# A nanobody against a Chloroflexota lipoprotein

The target was the lipoprotein with Yx(FWY)xxD motif from a Chloroflexota bacterium.

Target sequence: MTFGKRGARAALVAATSALMLAACGGQSSGAGPTASPSSSPSGTPTATPAPSASPVVLAQVVGSMGTILVAASNGHTVYTFKSDTPGVTNCKGGCISAWPPLSVPSGSTPMGGTGVTGQLGTITRDDGSLQVTYKGLPLYFFHSDSKPGDTNGNYTGWSLVKP

Starting nanobody: EVQLVESGGGLVQPGGSLRLSCAASGFTSISGYIIGWVRRAPGKGEELVAYIDPKHDFTWYADSVKGRFTISADISKNTAYLQMNSLRVEDTAVYYCARFGGGGGGSGGFDYWGQGTLVTVSS

Here is the predicted structure of the unmutated complex.
């Protein structure tokens, strides 16, 4: 029989009819009338903090580079390319293997975190993906940045981004 | 003045091998840059084939050549190399050595290019 959805819902987790007061002391089955369903009480289920609209870039102090933009998803430094112009990427083809675009899902409206005051937007790349822009300029990672704090992509023609 | 000079191209049968060299001259050390090989087949755009970042000991290859081509650098000779094995007809192209770092707005982020060396793979 294929009715499981509801049965499988052992929504174990959701059965919080709470009751208020139970006691452990009794197990008793004879808990007559009780008060019991105490579910846990004090342990309010941990409310995962409600996700607010999540930023896509943050401003962070990175070593001697000062405050620069990093991607919120992984903490990695993001860069701009000197040959790009607002709304236009010139890093295409194999270039993106060295500097992968910072992408967001279709329909996203990118936002900046605390300290990020420039305008964010997107461009659509030739493969249909959306790349984040900052003050109109497309943002990229660098292939050899392996952890937050790396700024290995700061080559001639490529710049860290100040907020 | 910075120059990049390629050599080692030629005619080879399918399955053969060639080794391309990219000699840098002038006051530039290749250890401070990412050096790439870009190819252009007749009637086609540019394809980045491989690059090396000698400073970070990192290499990258396009899927079309991975496992067949090897890029390397000899810092003391200021030269990058592309060893091309198991060559196929579709590898026929002019191969350019180029340096990343686009101060001039050049396509693909390359600011200095060699003259190119022709590789023809034909039976």
């Amino acid at each position: 029989m294929t009715f499981g959805k509801r049965g499988a819902r052992a929504a174990l987790v959701a059965a919080t009819s709470a009751l208020m007061l139970a006691a452990c002391g009794g197990q008793s089955s004879g808990a007559g009338p009780t008060a019991s369903p105490s579910s846990s009480p004090s342990g309010t289920p941990t409310a995962t903090p409600a996700p607010s609209a999540s930023p896509v870039v943050l401003a962070q102090v990175v070593g001697s580079m000062g405050t620069i933009l990093v991607a919120a998803s992984n903490g990695h430094t993001v860069y701009t390319f000197k040959s790009d112009t607002p709304g236009v990427t010139n890093c295409k083809g194999g270039c993106i293997s060295a500097w992968p675009p910072l992408s967001v899902p279709s329909g996203s409206t990118p936002m900046g975190g605390t300290g990020v005051t420039g305008q964010l937007g997107t461009i659509t790349r030739d493969d249909g993906s959306l790349q984040v822009t900052y003050k109109g300029l497309p943002l990229y990672f660098f292939h050899s940045d392996s952890k937050p704090g790396d700024t290995n992509g700061n080559y001639t023609g490529w710049s860290l981004v100040k907020p | 003045e910075v120059q990049l000079v390629e050599s080692g191209g030629g005619l080879v049968q399918p399955g053969g091998s060639l080794r391309l060299s990219c000699a840098a001259s002038g006051f530039t050390s290749i250890s401070g840059y990412i050096i790439g090989w870009v190819r252009r087949a007749p009637g086609k755009g540019e394809e980045l084939v491989a690059y090396i970042d000698p400073k970070h000991d990192f290499t990258w290859y396009a899927d079309s050549v991975k496992g067949r081509f090897t890029i390397s650098a000899d810092i003391s000779k200021n030269t990058a190399y592309l060893q091309m094995n198991s060559l196929r007809v579709e590898d026929t192209a002019v191969y350019y050595c180029a340096r990343f770092g686009g101060g001039g707005g050049g396509s693909g982020g390359f600011d200095y290019w060699g003259q190119g060396t022709l590789v023809t793979v034909s039976s």

All structures and binding outcomes here were predicted, with no experimental measurement.

## The CDR2 aromatics and the glycine-rich CDR3

The first trial made H56T and F58Y in CDR2, where His56 packed against and hydrogen-bonded to target Tyr155, and Phe58 lay against target His143. The variant ranked worse than the starting design, which remained the parent sequence. It could not be placed reliably on the target, so the cause was unclear.

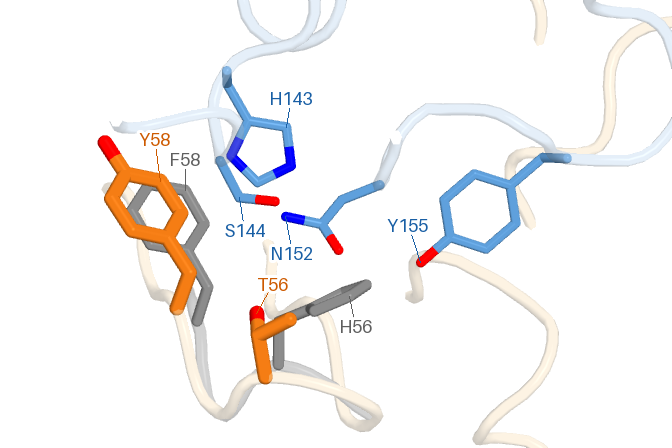
H56T and F58Y near target His143 and Tyr155, with old side chains gray, new ones orange and target residues blue. In every panel, a dashed line is a polar contact in that particular model; the text counts only contacts that most of the models share.

G103Q and G108V replaced CDR3 glycines, the first grazing target Lys82 and the second target Asn90 and Cys95. The ranking hardly moved. Gln103 found no lasting partner, and Val108 only skimmed the surface.

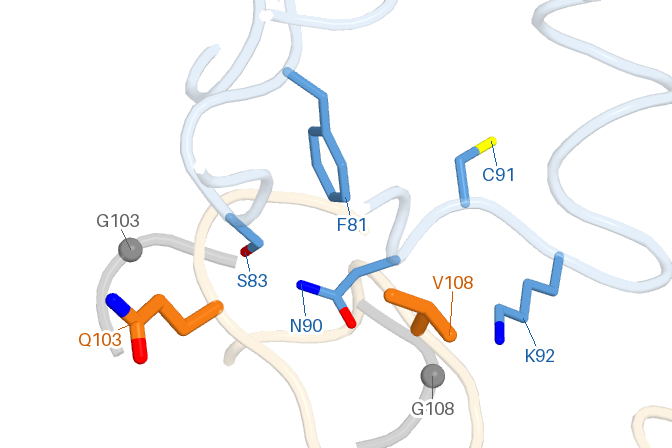
G103Q and G108V near target Phe81 and Asn90, with the old binder overlaid on the new pose.

F58N removed the ring beside target His143, while G108A added a methyl group near target Asn90 and Cys95. The pair was predicted to weaken binding. No dependable pose emerged, leaving lost aromatic packing as only a possible cause.

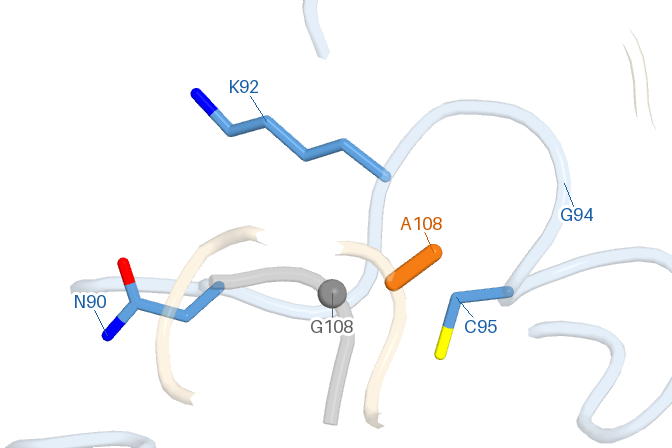
G108A near target Asn90 and Cys95.

H56F replaced the histidine bonded to target Tyr155, and S107G a serine with no stable contact. This design scored far above the parent sequence and replaced it. In a shifted pose, Phe56 lay against target Phe142, His143, Ser144 and Asn152. Binder Ile34 gained target Trp99 and binder Phe58 gained target Ser97 and Ala98, while framework Leu48 left target Gly94. The less polar ring probably suited this partly aromatic patch, although S107G may have contributed.

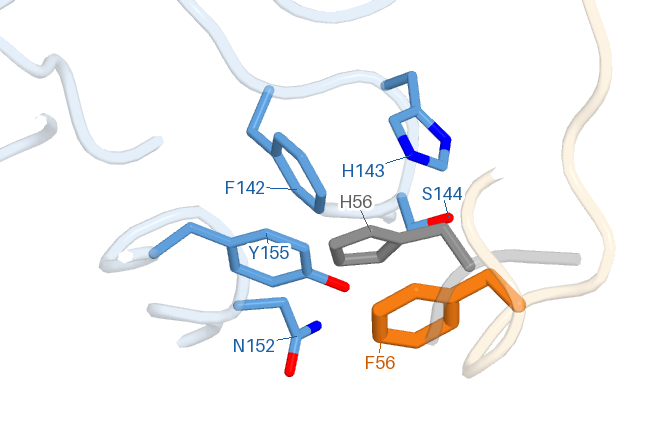
H56F among target Phe142, His143, Ser144 and Asn152, with the old binder overlaid on the new pose.

## Around the target helix and Phe81

Y51S and G107E came next. Binder Tyr51 packed against target Gly94 and Ala98 and hydrogen-bonded to their backbone, while Gly107 brushed target Arg6. The variant was predicted to bind worse. Neither new residue held a contact, the pose moved, and binder Phe58 lost target Ala98. Serine was probably too short to reach the helix.

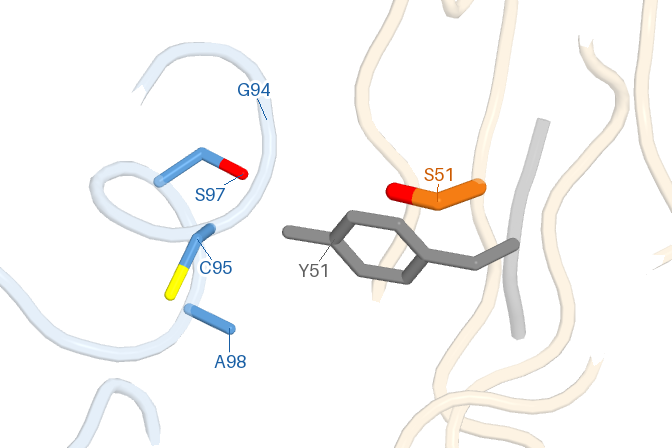
Y51S beside target Gly94 and Ala98.

T28S changed a CDR1 residue with no steady partner, and G109W a CDR3 glycine lightly touching target Phe81 and Ser83. The result ranked far better and became the parent sequence. Ser28 stayed out of contact, but Trp109 settled against target Phe81 and Cys95, and in the altered pose the backbone of binder Gly108 bonded to target Ser83. Covering nonpolar surface with a broad indole was the likeliest benefit, though the mutations were not separated.

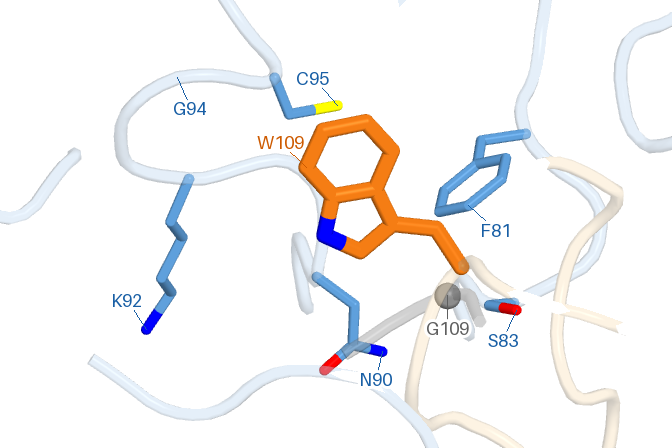
G109W beside target Phe81 and Cys95.

D53M removed an aspartate that contacted and hydrogen-bonded to target His143 and Tyr155, and W109M took the indole off target Phe81 and Cys95. The design was far inferior by the score. The binder shifted, with Met53 against target Ala98 and Phe142 and Met109 retaining only target Cys95. Methionine apparently replaced neither the polar bonds nor the flat ring.

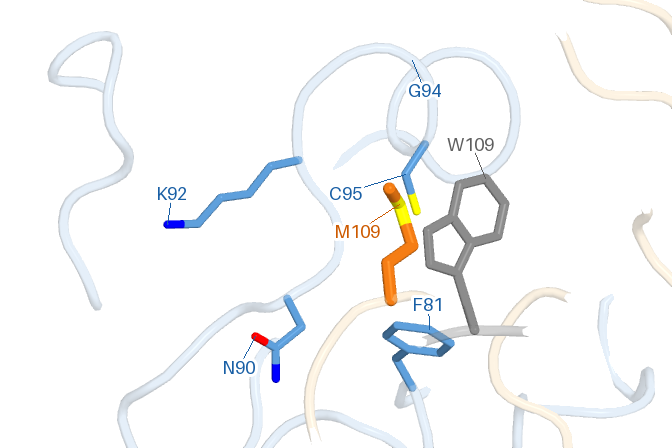
W109M near target Phe81 and Cys95.

## The loops around target Ser83 and Phe142

G102A and G104Y altered two glycines that grazed target Lys82 and Ser83. Predicted binding was essentially unchanged, and neither mutation was kept. Ala102 rested against target Lys82 without evident benefit, and Tyr104 made no persistent contact.

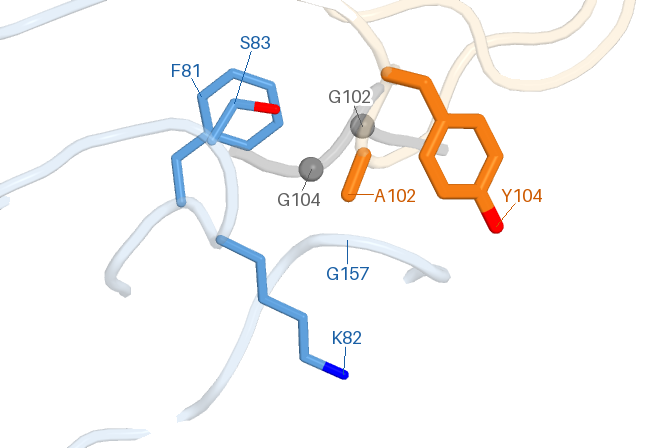
G102A and G104Y near target Lys82 and Ser83.

G104P revisited one of those glycines, alongside G107M, where the binder backbone was then bonded to target Ser83. The variant scored level with the parent sequence and was set aside. The pose changed, leaving Pro104 free and Met107 just reaching target Asn90, which suggested that this stretch of CDR3 could rearrange at little cost.

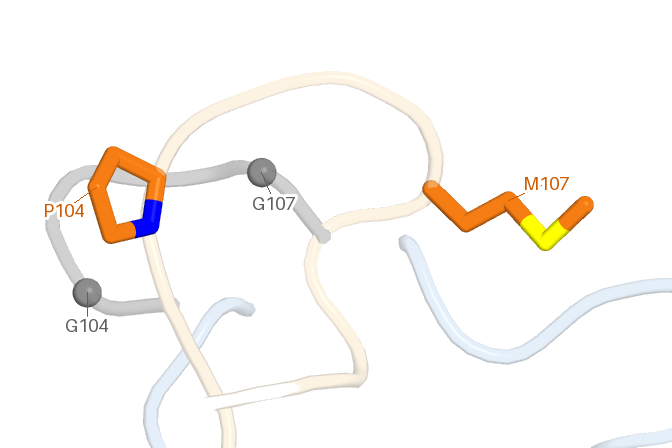
G104P and G107M, with the old binder overlaid on the new pose.

I34W enlarged a CDR1 residue lying against target Tyr155, while F56N removed the ring from the patch around target Phe142. The pair ranked far worse. No reliable complex was predicted, so crowding by Trp34 and lost packing at Asn56 both remained conjecture.

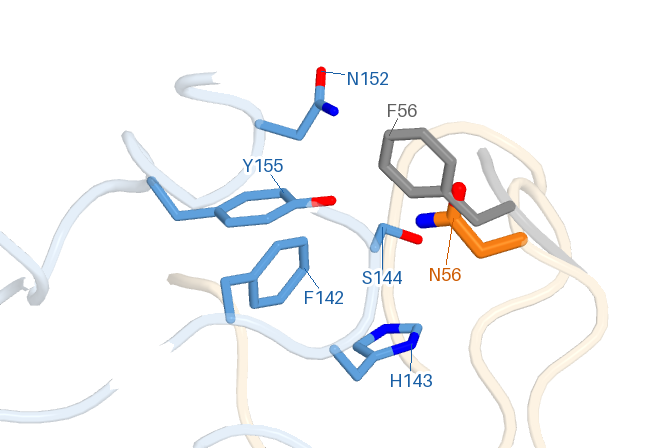
F56N near target Phe142, His143, Ser144 and Asn152.

F100A trimmed a ring that by then only brushed target Thr156, and G106L replaced a glycine whose backbone bonded to target Asn90. Together they were predicted to strengthen binding, and both were carried forward. Neither new residue held the target, but binder Trp109 gained target Ala98. The effect may have been indirect, as the contacts did not clearly explain it.

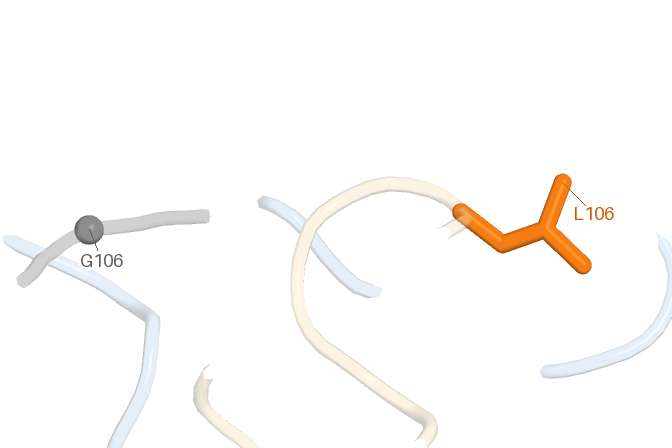
G106L, with the old binder overlaid on the new pose.

## The CDR2 face and the base of CDR3

Y51I removed the tyrosine bonded to target Gly94 and Ala98, and G101V changed a glycine that shared a backbone-to-backbone hydrogen bond with target Gly157. The variant scored far below the parent sequence. In a displaced pose, Ile51 scarcely reached the helix, and Val101 met target Thr156 without the backbone bond. Hydrogen bonds lost at either site could have been responsible.

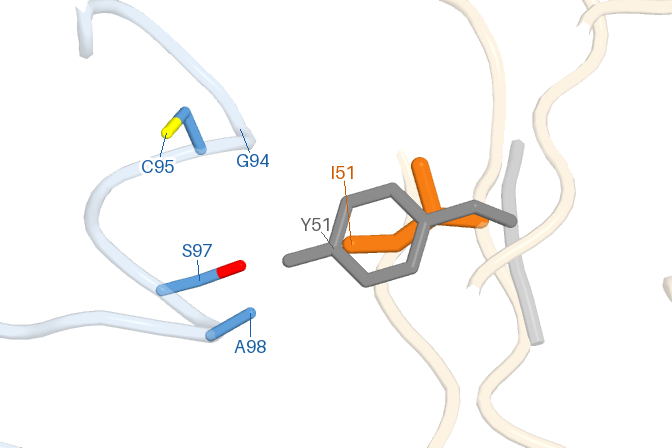
Y51I beside target Gly94, Ser97 and Ala98.

F56H and G107S restored two starting residues, replacing the ring on the target's Phe142 patch and a glycine grazing target Ser83 and Asn90. The reversal ranked worse. His56 regained its bond to target Tyr155 but lacked the packing on target His143 and Asn152, while Ser107 remained peripheral. This again suggested that phenylalanine's fit outweighed histidine's hydrogen bond.

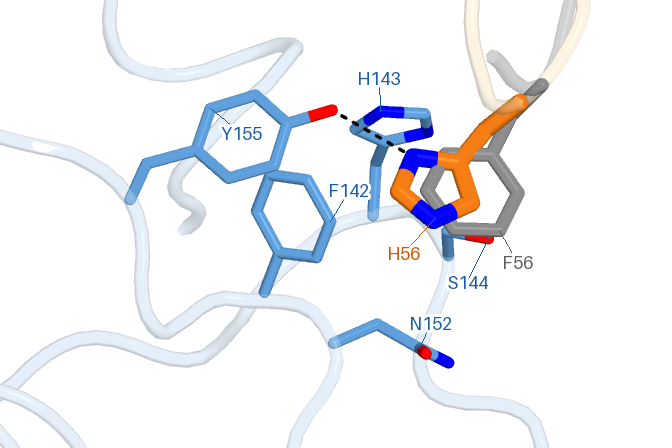
F56H among target Phe142, His143, Asn152 and Tyr155.

Y51P and D53E changed both the tyrosine on the target helix and the aspartate bonded to target His143 and Tyr155. The design was predicted to bind far worse and had no trustworthy pose. Proline lacks the hydroxyl and may have distorted the strand, while glutamate may have carried the same charge too far out.

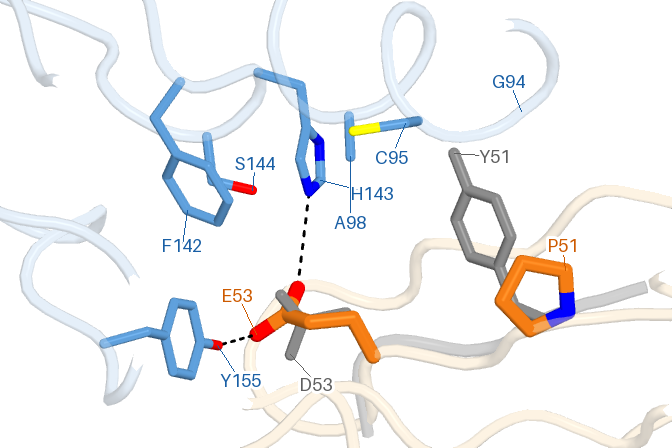
Y51P and D53E near target Gly94, Ala98, His143 and Tyr155.

I34Y replaced an isoleucine in light contact with target Ala98, Trp99 and Tyr155, and G101T the glycine paired with target Gly157. The result was far inferior by the score. Tyr34 packed against its neighbours and bonded to target His143, but the pose shifted, and Thr101 traded the backbone bond for contact with target Thr156. As with valine, a branched side chain may have obstructed the close backbone approach.

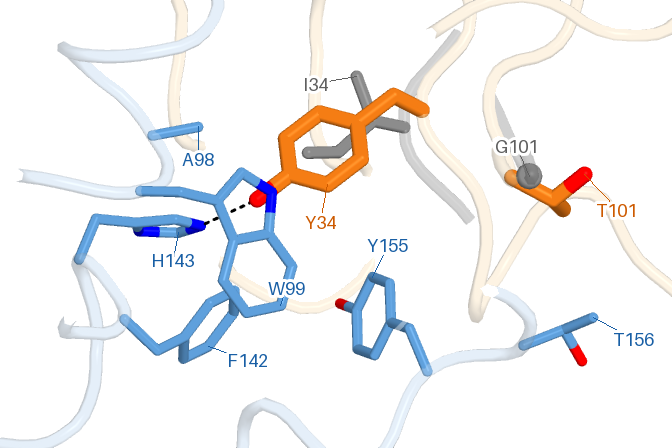
I34Y and G101T near target Trp99, His143, Tyr155 and Thr156.

D53I removed the carboxylate held by target His143 and Tyr155, and F58Y added a hydroxyl to the ring on target Ser97, Ala98 and His143. The variant ranked far worse. Ile53 packed against target Trp99, Phe142 and Tyr155, Tyr58 bonded to the backbone of target Ser97, and CDR1 gained backbone bonds. However, the new pose drew binder Phe56 off target His143 and binder Trp109 off target Ala98. The added contacts seemingly could not offset these losses and the missing aspartate bonds.

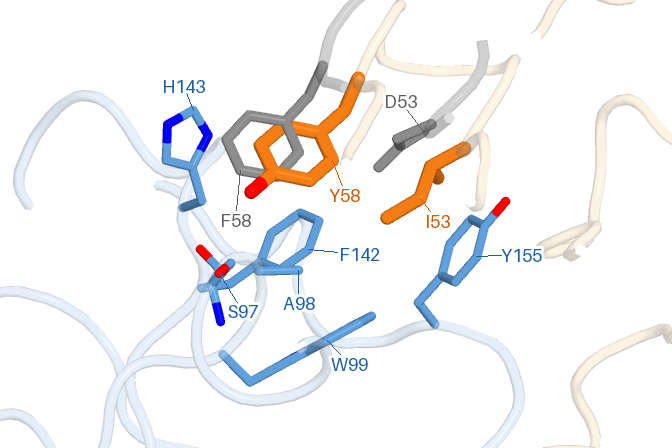
D53I and F58Y near target Ser97, His143 and Tyr155.

G101K and G102R put long cationic side chains on the glycine bonded to target Gly157 and on its neighbour, which skimmed target Phe81 and Ser83. They were predicted to weaken binding greatly. Without a credible pose, bulk, charge and lost flexibility could not be told apart.

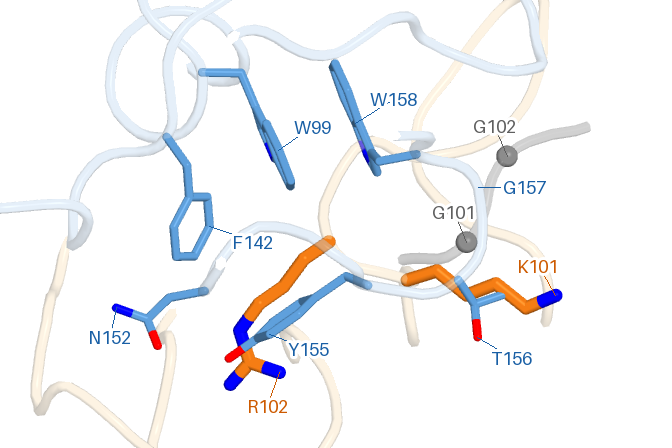
G101K and G102R near target Thr156 and Gly157, with the variant overlaid on the earlier pose.

D53M was paired with W109G, removing the aspartate bonded to target His143 and Tyr155 and the indole covering target Phe81, Cys95, Ala98 and Trp99. The design scored far below the parent sequence. It found no reliable placement, plausibly because two anchors went at once.

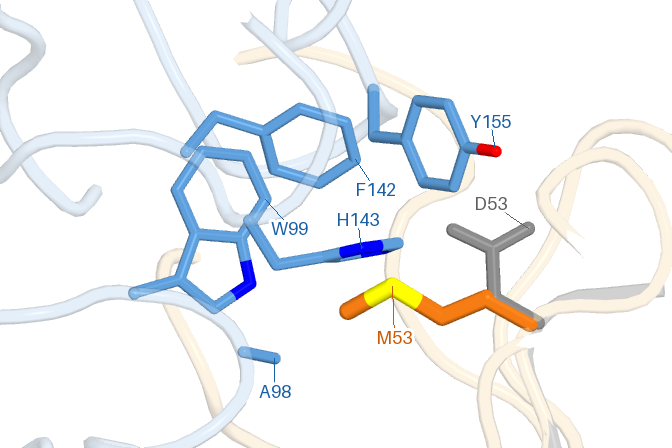
D53M near target His143 and Tyr155, with the variant overlaid on the earlier pose.

## The whole interface

The best design carried T28S, H56F, F100A, G106L, S107G and G109W. It ranked far better than the start, and its interface was predicted with confidence.

Final sequence: EVQLVESGGGLVQPGGSLRLSCAASGFSSISGYIIGWVRRAPGKGEELVAYIDPKFDFTWYADSVKGRFTISADISKNTAYLQMNSLRVEDTAVYYCARAGGGGGLGGWFDYWGQGTLVTVSS

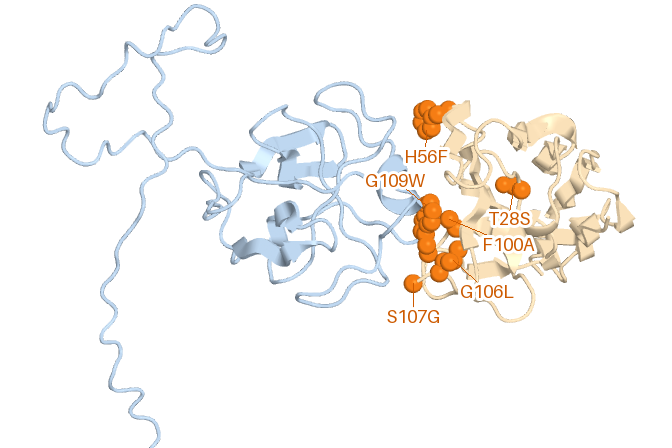
The final complex, with the target pale blue, the binder pale orange and side chains that differ from the start as orange spheres.

The predictions favored an aromatic CDR2 face around one short acidic residue. Binder Tyr51 bonded to the backbone of the target helix, Asp53 bonded to target His143 and Tyr155, and Phe56 covered the patch around target Phe142. Binder Phe58 and Trp60 also lay along the helix, though Trp60 was never varied. In CDR3 they favored a large aromatic, Trp109, over target Phe81, Cys95, Ala98 and Trp99, and a glycine at position 101 for backbone pairing with target Gly157. The backbones of binder Gly103 and Gly108 added bonds to target Ser83.

The predictions disfavored designs with non-aromatic residues at binder position 51, hydrophobic or longer ones at 53, more polar ones at 56 or 58, smaller ones at 109, or added bulk at 34 or 101. Because mutations came in pairs, each of these preferences remained an inference.